# Reading mutations in a nanobody against a bacterial toxin

Target, a toxin from Pseudomonadota (possibly a single domain of it): MPANSLTSYWLTPAAQNDLEDIWLYTAERWSAAQADRYTDILEDTLERLLFMPEMARERREFDPPVRIHPSAEHLIIYRAVDSHLAILRILGAGQDWQAILRAADQ

Starting nanobody (VHH): QVQLQESGGGLVQAGGSLRLSCTTSGFSFRSSVVSWFRQAPGEEREFVGAISSDGGSTDYADSVKGRFTISRDNAKNTFYLQMNSLKTEDTAVYYCAKSLSSDPRFRPEYNFYWGQGTQVTVSS

This is the structural model for those sequences.
Amino acid sequence: MPANSLTSYWLTPAAQNDLEDIWLYTAERWSAAQADRYTDILEDTLERLLFMPEMARERREFDPPVRIHPSAEHLIIYRAVDSHLAILRILGAGQDWQAILRAADQ
Amino acid sequence: QVQLQESGGGLVQAGGSLRLSCTTSGFSFRSSVVSWFRQAPGEEREFVGAISSDGGSTDYADSVKGRFTISRDNAKNTFYLQMNSLKTEDTAVYYCAKSLSSDPRFRPEYNFYWGQGTQVTVSS
């Protein structure tokens, strides 16, 4: 029985841009319908993470620590902030996401 | 690339009706909770109502409940605000919005994509 103290998730400006870019890339490469379906998968993952944020372990090699959970071809980078789940980035699994996260760690 | 565009605003007599439309592009409309807000001069933007992705659930501010109805047409990527029994207090710029938060009432402001707004003026 989960003890869920989080009330909602929200996307940082960077994550908002990531999601917009994913939709646009997918729509241009395939179709608007495919872009809708793909981003639906990502957003469904966000809902599951809100319900069960500890699905992914906390990565303390980053400061502040983050959690990383896969969704389709992307990784959801997130952490709890107060009573909300902050979605920090949505990065392609084939991107140099470790470098991106280490740069933000500065 | 995310766009929301309101239309249907205008001048209407008190007691009258008006229907606003919001067309959308650049995101998955069919999976989104979408909302209407309004802002009167000198006031903060206030929540008017929201509708679930499948249209099965709606939520309204107390000030408009029973007079306003939100609906959506997922095939057209469009949602609507039907405003009946309009009052002068309903005069405002009306905005459609998509929340990037799981709670459509949640701030901060940058967690919404906003339309440009359409003016509704209710005269007595």

The site on the target combines a strand, S8 to L11, and nearby H84 with a helical surface. The helices offer nonpolar side chains (L19, W23, L24), amides (Q16, N17) and many acids, including E20, D36, D40, E43, D44 and E47.

All structures and binding effects described here are computed, not measured. Each mutant is compared with the baseline, the best design so far. Mutations are always in the binder, and numbering is sequential along each chain rather than by an antibody scheme.

## 1. S102A

In CDR3, S102 rests against target Y9 and hydrogen-bonds to its backbone through both main chain and hydroxyl. What does S102A do?

Prediction: The mutation is strongly deleterious, and the starting design remains the baseline. The mutant cannot be placed reliably on the target. Alanine lacks the hydroxyl, which may help fasten the loop to the target strand.

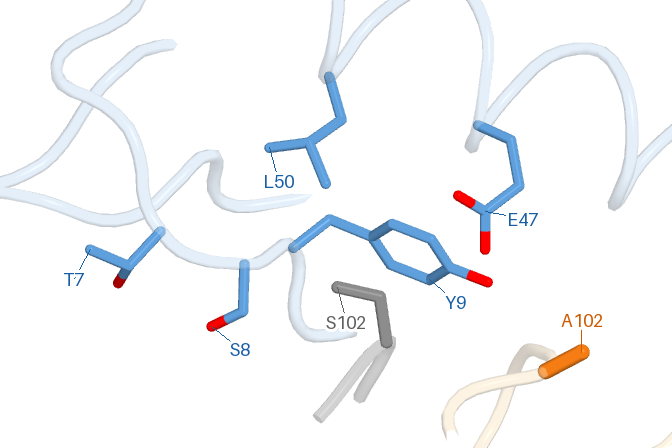
S102A is laid onto the earlier pose near target S8, Y9 and E47, with the old side chain gray, the new one orange and target residues blue. Each close-up shows one of several predicted models, with close polar atoms joined by dashes; the description keeps to bonds found in a majority of the models.

## 2. G26M+N111M+Y113H

G26 in CDR1 grazes target W23. In CDR3, N111 lies against target W10, and Y113 hydrogen-bonds to target E20. How does G26M+N111M+Y113H fare?

Prediction: The combination is strongly beneficial and becomes the baseline. H113 contacts and hydrogen-bonds to target Q16, while neither methionine finds a lasting partner. The binder shifts, settling its F29 against target L19, W23 and T39, while its S28 and S31 lose their bonds to target D40. The new nonpolar packing may explain the gain, but no single mutation can be credited.

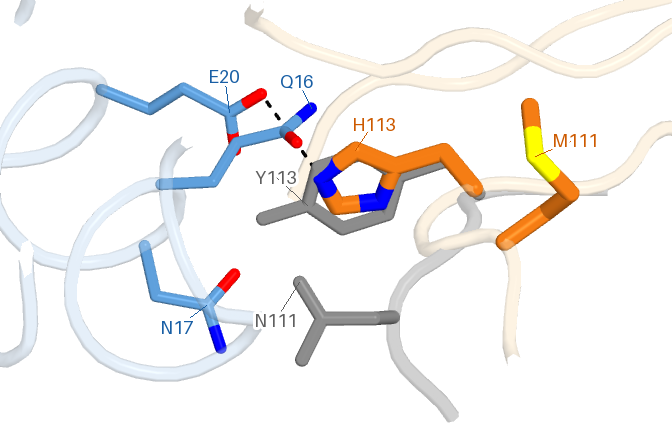
Y113H and N111M appear near target Q16, N17 and E20, with the old binder laid onto the new pose.

## 3. R30Q

R30 in CDR1 forms salt bridges with target D40 and D44, and meets target E43 through packing and a backbone hydrogen bond. What follows from R30Q?

Prediction: A strongly deleterious effect is expected, and no dependable binding geometry emerges. Glutamine is polar but uncharged, so it probably cannot stand in for arginine at this acidic cluster.

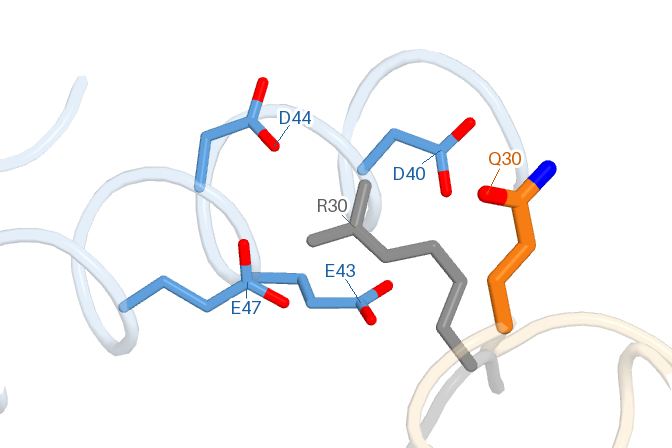
R30Q is shown with target D40, E43, D44 and E47.

## 4. S102K

Binder S102 still bonds to the backbone of target Y9, with target E47 nearby. What is the effect of S102K?

Prediction: This mutation is strongly deleterious. K102 keeps the main-chain pairing with target Y9 and gains a salt bridge to target E47, but the side-chain bond to the strand disappears. The new charge pair apparently does not make up for a small, well-placed hydroxyl.

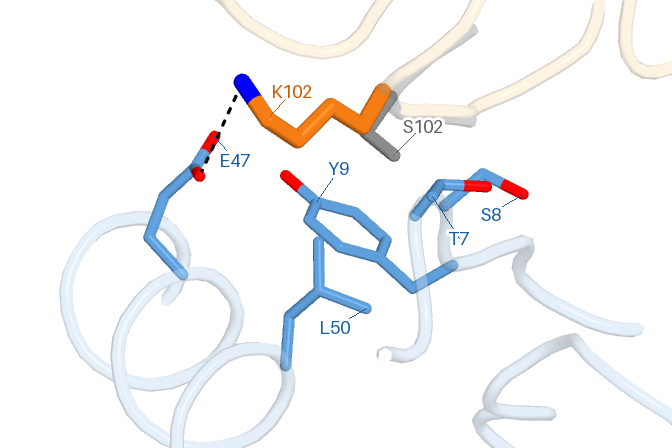
S102K is shown beside target S8, Y9, E47 and L50.

## 5. S102A

The baseline sits differently from the starting design, though its S102 has the same contacts with target Y9. How does S102A behave in this setting?

Prediction: It is strongly deleterious here too. A102 retains the packing and main-chain bond with target Y9 and adds a backbone bond to target S8. Since the loop still pairs with the strand, the missing hydroxyl is the likeliest cause.

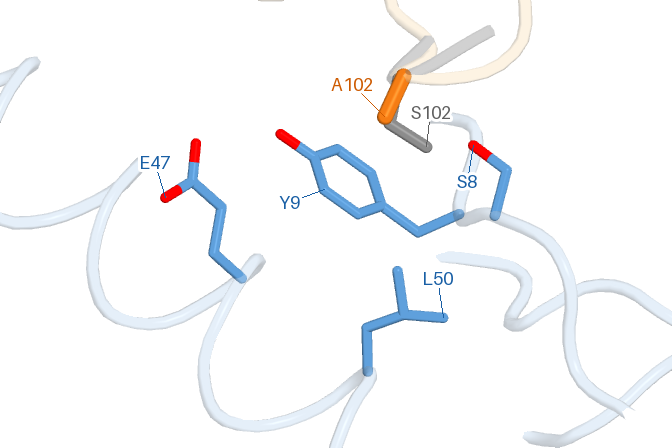
S102A is shown with target S8, Y9, E47 and L50.

## 6. S101R

S101 in CDR3 lies against target W10. What happens when S101R puts a long, positive side chain there?

Prediction: The change is strongly deleterious. R101 reaches target Y9 and forms a salt bridge with target E47, but the binder moves and its S102 loses both hydrogen bonds to the strand. That pairing seems to be worth more than the added salt bridge.

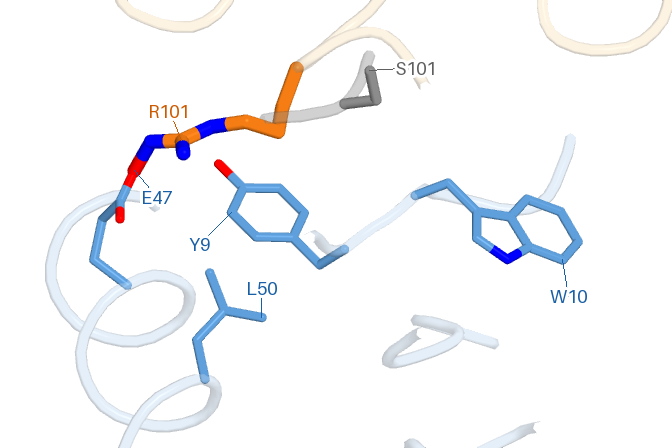
S101R appears among target Y9, W10, E47 and L50.

## 7. S31V+S101W+F112L

S31 in CDR1 touches target Y9 and hydrogen-bonds to target E43. In CDR3, S101 contacts target W10, and F112 has no consistent target partner. What does S31V+S101W+F112L do?

Prediction: Together the mutations are strongly deleterious, leaving the binder's position uncertain. Valine removes a hydroxyl, tryptophan may crowd the strand, and leucine could alter the loop's internal packing. These possibilities cannot be separated.

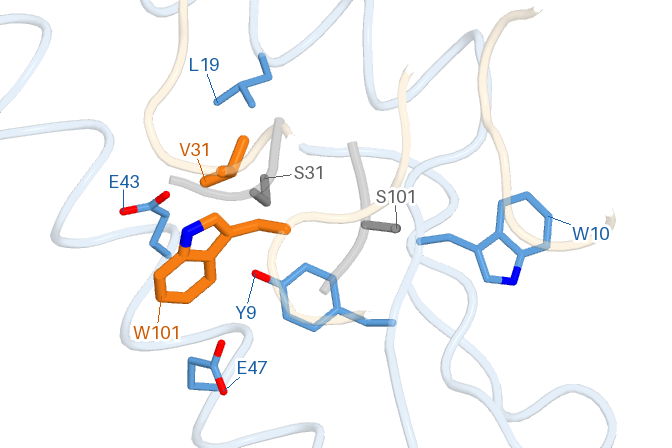
S101W and S31V are shown with target Y9, W10, L19 and E43.

## 8. D103S

D103 in CDR3 makes only glancing contact with target S8. How does D103S, which removes a negative charge, affect the design?

Prediction: The effect is strongly deleterious, with no reliable model of the complex. The sparse target contacts do not explain this, though the aspartate might help shape CDR3.

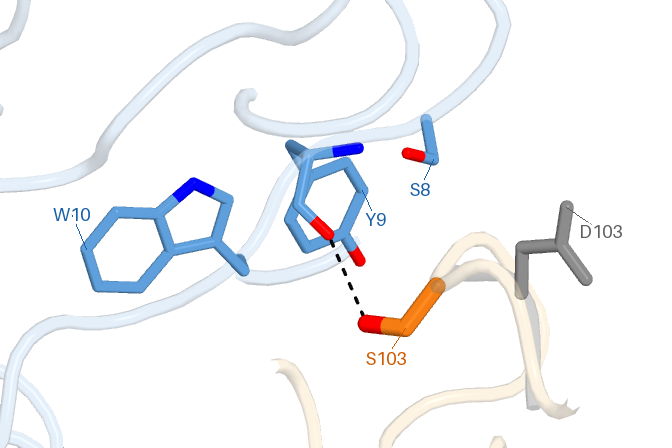
D103S is shown near target S8, Y9 and W10.

## 9. R30K+S102Q+P108D

Binder R30 pairs with target D40 and D44. In CDR3, S102 bonds to target Y9 and P108 leans on target W10. What comes of R30K+S102Q+P108D?

Prediction: The set is strongly deleterious, and the mutant finds no convincing placement. Lysine keeps the charge, but the small serine and rigid proline are both gone. Losing S102 could be enough, so this mutant does not settle whether lysine can replace R30.

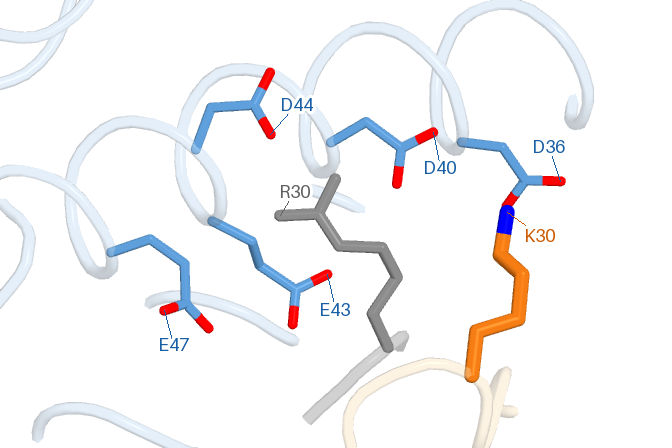
R30K is laid onto the earlier pose beside target D40, E43 and D44.

## 10. R30S

The long side chain of binder R30 reaches target D40, E43 and D44. What is expected of R30S?

Prediction: This substitution is strongly deleterious, and how the mutant would dock is unclear. Serine and glutamine differ in size yet fare alike, suggesting that the position needs positive charge with enough reach.

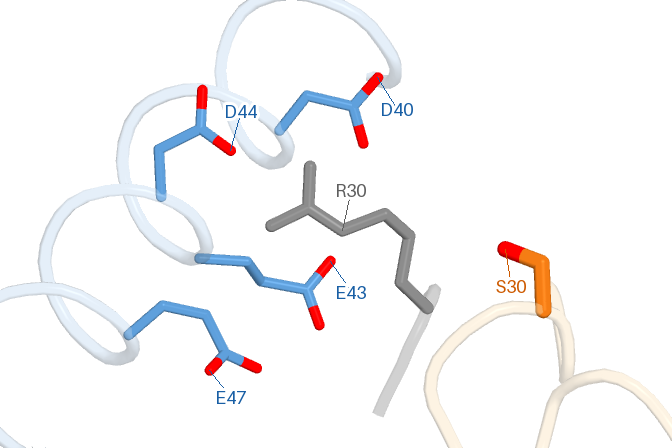
R30S is laid onto the earlier pose near target D40, E43, D44 and E47.

## 11. L100Y

L100 in CDR3 pairs its backbone with target L11 and nestles against target L11 and Q16. How does L100Y compare with the baseline, mutant 2?

Prediction: The mutation is beneficial and is carried forward. Y100 keeps those contacts, extends its packing to target L19 and E20, and hydrogen-bonds to the latter. The ring probably fills more space between strand and helix, while its hydroxyl suits the acidic surroundings.

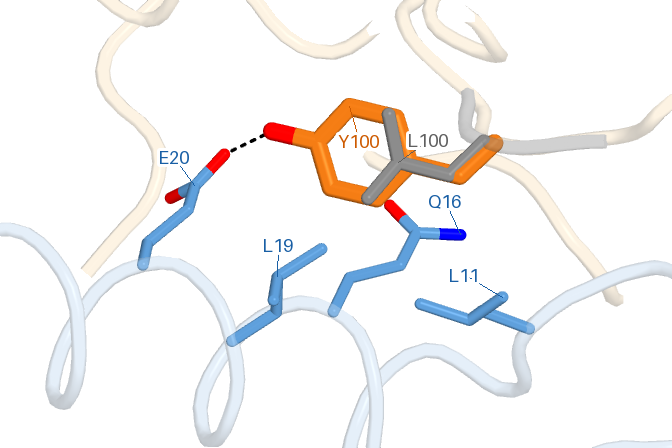
L100Y is shown with target L11, Q16, L19 and E20.

## 12. S28R

S28 in CDR1 only brushes target D36. What does S28R do?

Prediction: This change is beneficial and joins the baseline. R28 forms a salt bridge with target D36 and lies along target W23, and binder M26 now packs against target E20 and L24. Arginine plausibly suits the spot because it can cover an aromatic ring while reaching an acid.

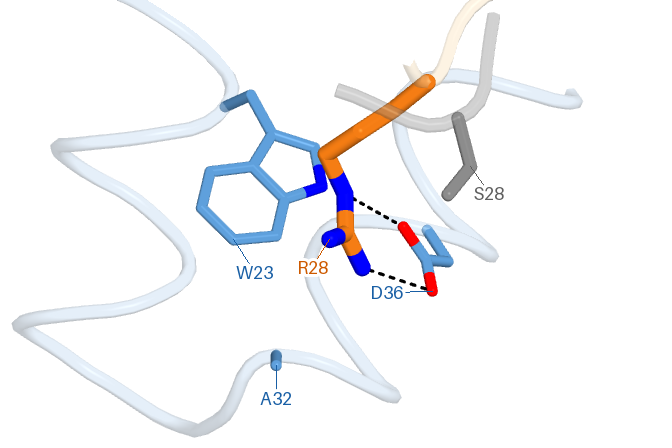
S28R appears beside target W23, A32 and D36.

## 13. S102G

In the updated baseline, binder S102 keeps its packing and hydrogen bonds with target Y9. What is the effect of S102G?

Prediction: Glycine is strongly deleterious, and no trustworthy arrangement of the complex results. Like alanine and lysine, it lacks the hydroxyl, and its flexibility may also loosen the loop.

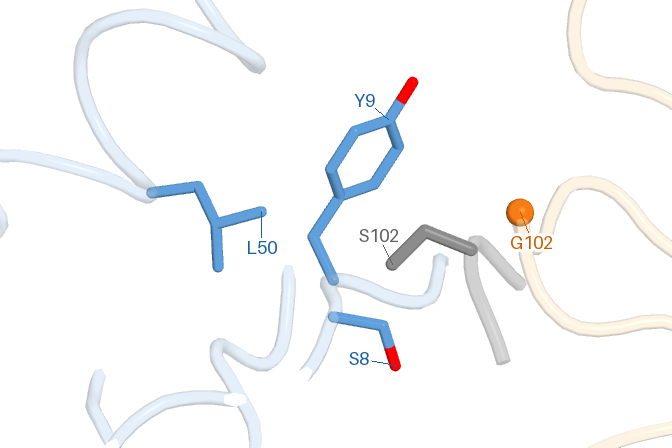
S102G is shown near target S8, Y9 and L50.

## 14. S101G+F106V+Y110S

Within CDR3, S101 now skims target Y9 and W10, F106 presses against target W10 and H84, and Y110 also meets target W10. How does S101G+F106V+Y110S fare?

Prediction: The combination is strongly deleterious. V106 keeps only target H84, S110 just grazes target P13, and G101 stays marginal. Binder P108 gains contact with target W10, while binder Y100 loses the contacts it has in this baseline with target Y9 and E43. Removing the aromatic rings around target W10 is a plausible cause, although no mutation is isolated.

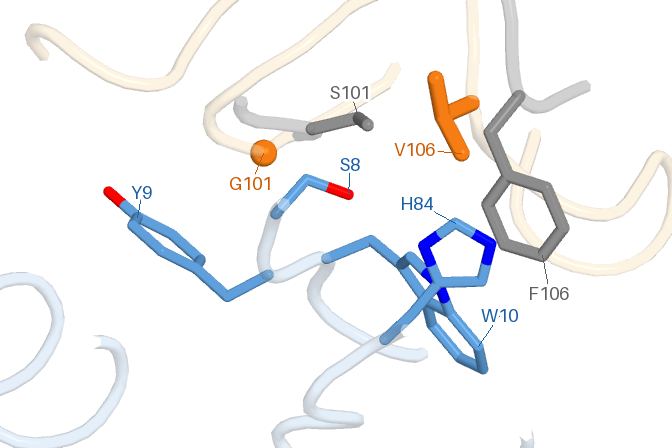
F106V and S101G are shown with target S8, Y9, W10 and H84.

## 15. M26G

M26 in CDR1 lies across target E20, W23 and L24. What happens when M26G restores the starting residue?

Prediction: The reversion is strongly deleterious. G26 makes no lasting target contact, and binder Q1 loses bonds to target N17 and D21, although hydrogen bonds form elsewhere. Methionine therefore appears to contribute in this baseline, probably by covering the helix's nonpolar patch.

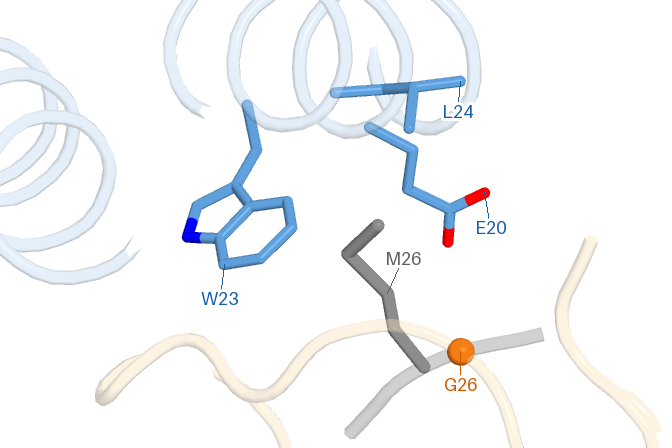
M26G is shown against target E20, W23 and L24.

## 16. Y110W

Binder Y110 sits against target W10. What does the larger ring of Y110W do?

Prediction: The swap is strongly deleterious. W110 still contacts target W10, but binder Y100 loses its hold on target Y9 and E43 as binder R30 and S31 gain contacts there. The extra bulk may disturb the fit beyond its own position.

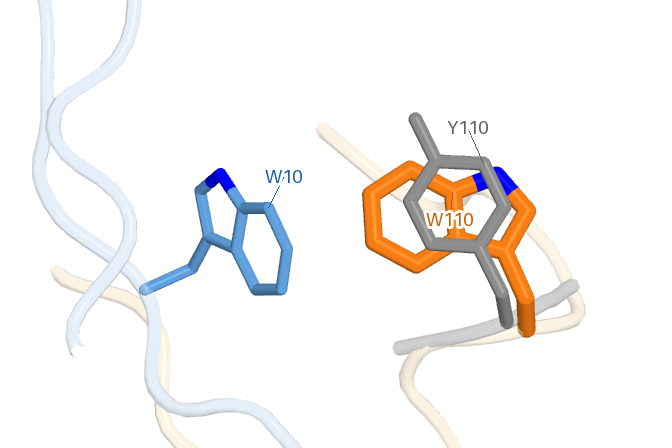
Y110W is shown beside target W10.

## 17. M111L

M111 in CDR3 now touches target W10, and its backbone hydrogen-bonds to target Q16. What follows from M111L?

Prediction: The mutation is strongly deleterious, so the baseline stands. L111 keeps both interactions, and binder Y100 loses its packing against target E43. So small a change in contacts does not explain so large an effect.

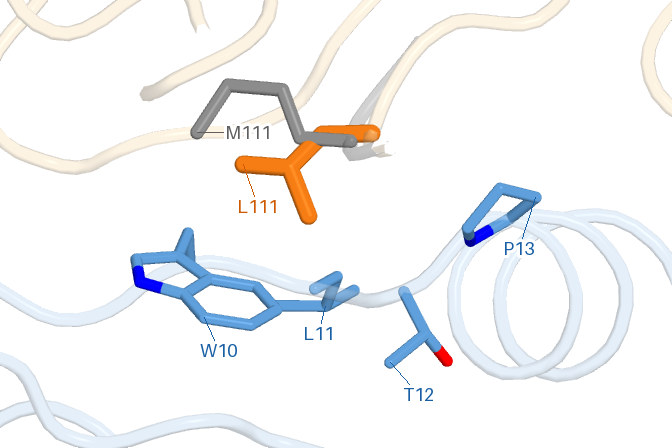
M111L appears with target W10, L11, T12 and P13.

## What the predictions favor

The best design is mutant 12, carrying G26M+S28R+L100Y+N111M+Y113H. It is predicted to be far better than the start, and its interface is modelled with confidence.

Final sequence: QVQLQESGGGLVQAGGSLRLSCTTSMFRFRSSVVSWFRQAPGEEREFVGAISSDGGSTDYADSVKGRFTISRDNAKNTFYLQMNSLKTEDTAVYYCAKSYSSDPRFRPEYMFHWGQGTQVTVSS

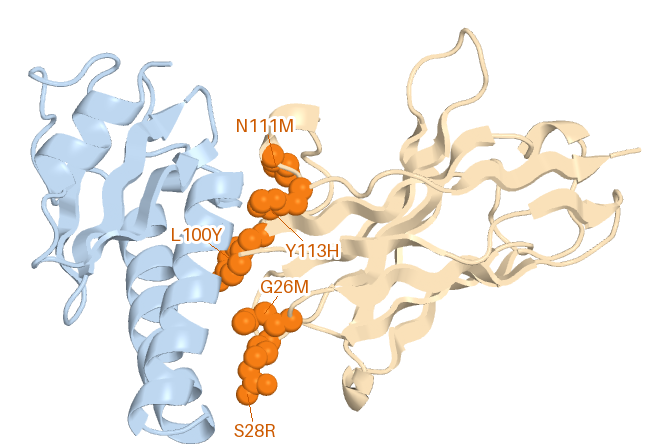
The final complex shows the target in pale blue and the binder in pale orange, with side chains that differ from the start as orange spheres.

Along the target strand, the predictions favor backbone pairing from binder positions 100 and 102. Serine at 102 adds a hydroxyl bond, and tyrosine at 100 reaches toward the helices. Around target W10, they favor keeping binder F106, Y110 and M111, although F106 is never changed alone.

On the helices, they favor binder arginines at 28 and 30, facing target D36, D40 and D44, and nonpolar binder M26 and F29 beside target W23. Binder H113 contacts target P13, Q16 and N17, but neither its contribution nor that of binder F29 is isolated.

The changes to avoid are replacing binder S102, removing the charge of R30 or D103, stripping the side chain from M26, and gaining a salt bridge to target E47 at the cost of bonds to the strand. Even the conservative swaps Y110W and M111L are disfavored, suggesting that this target needs a close match in shape as well as chemistry.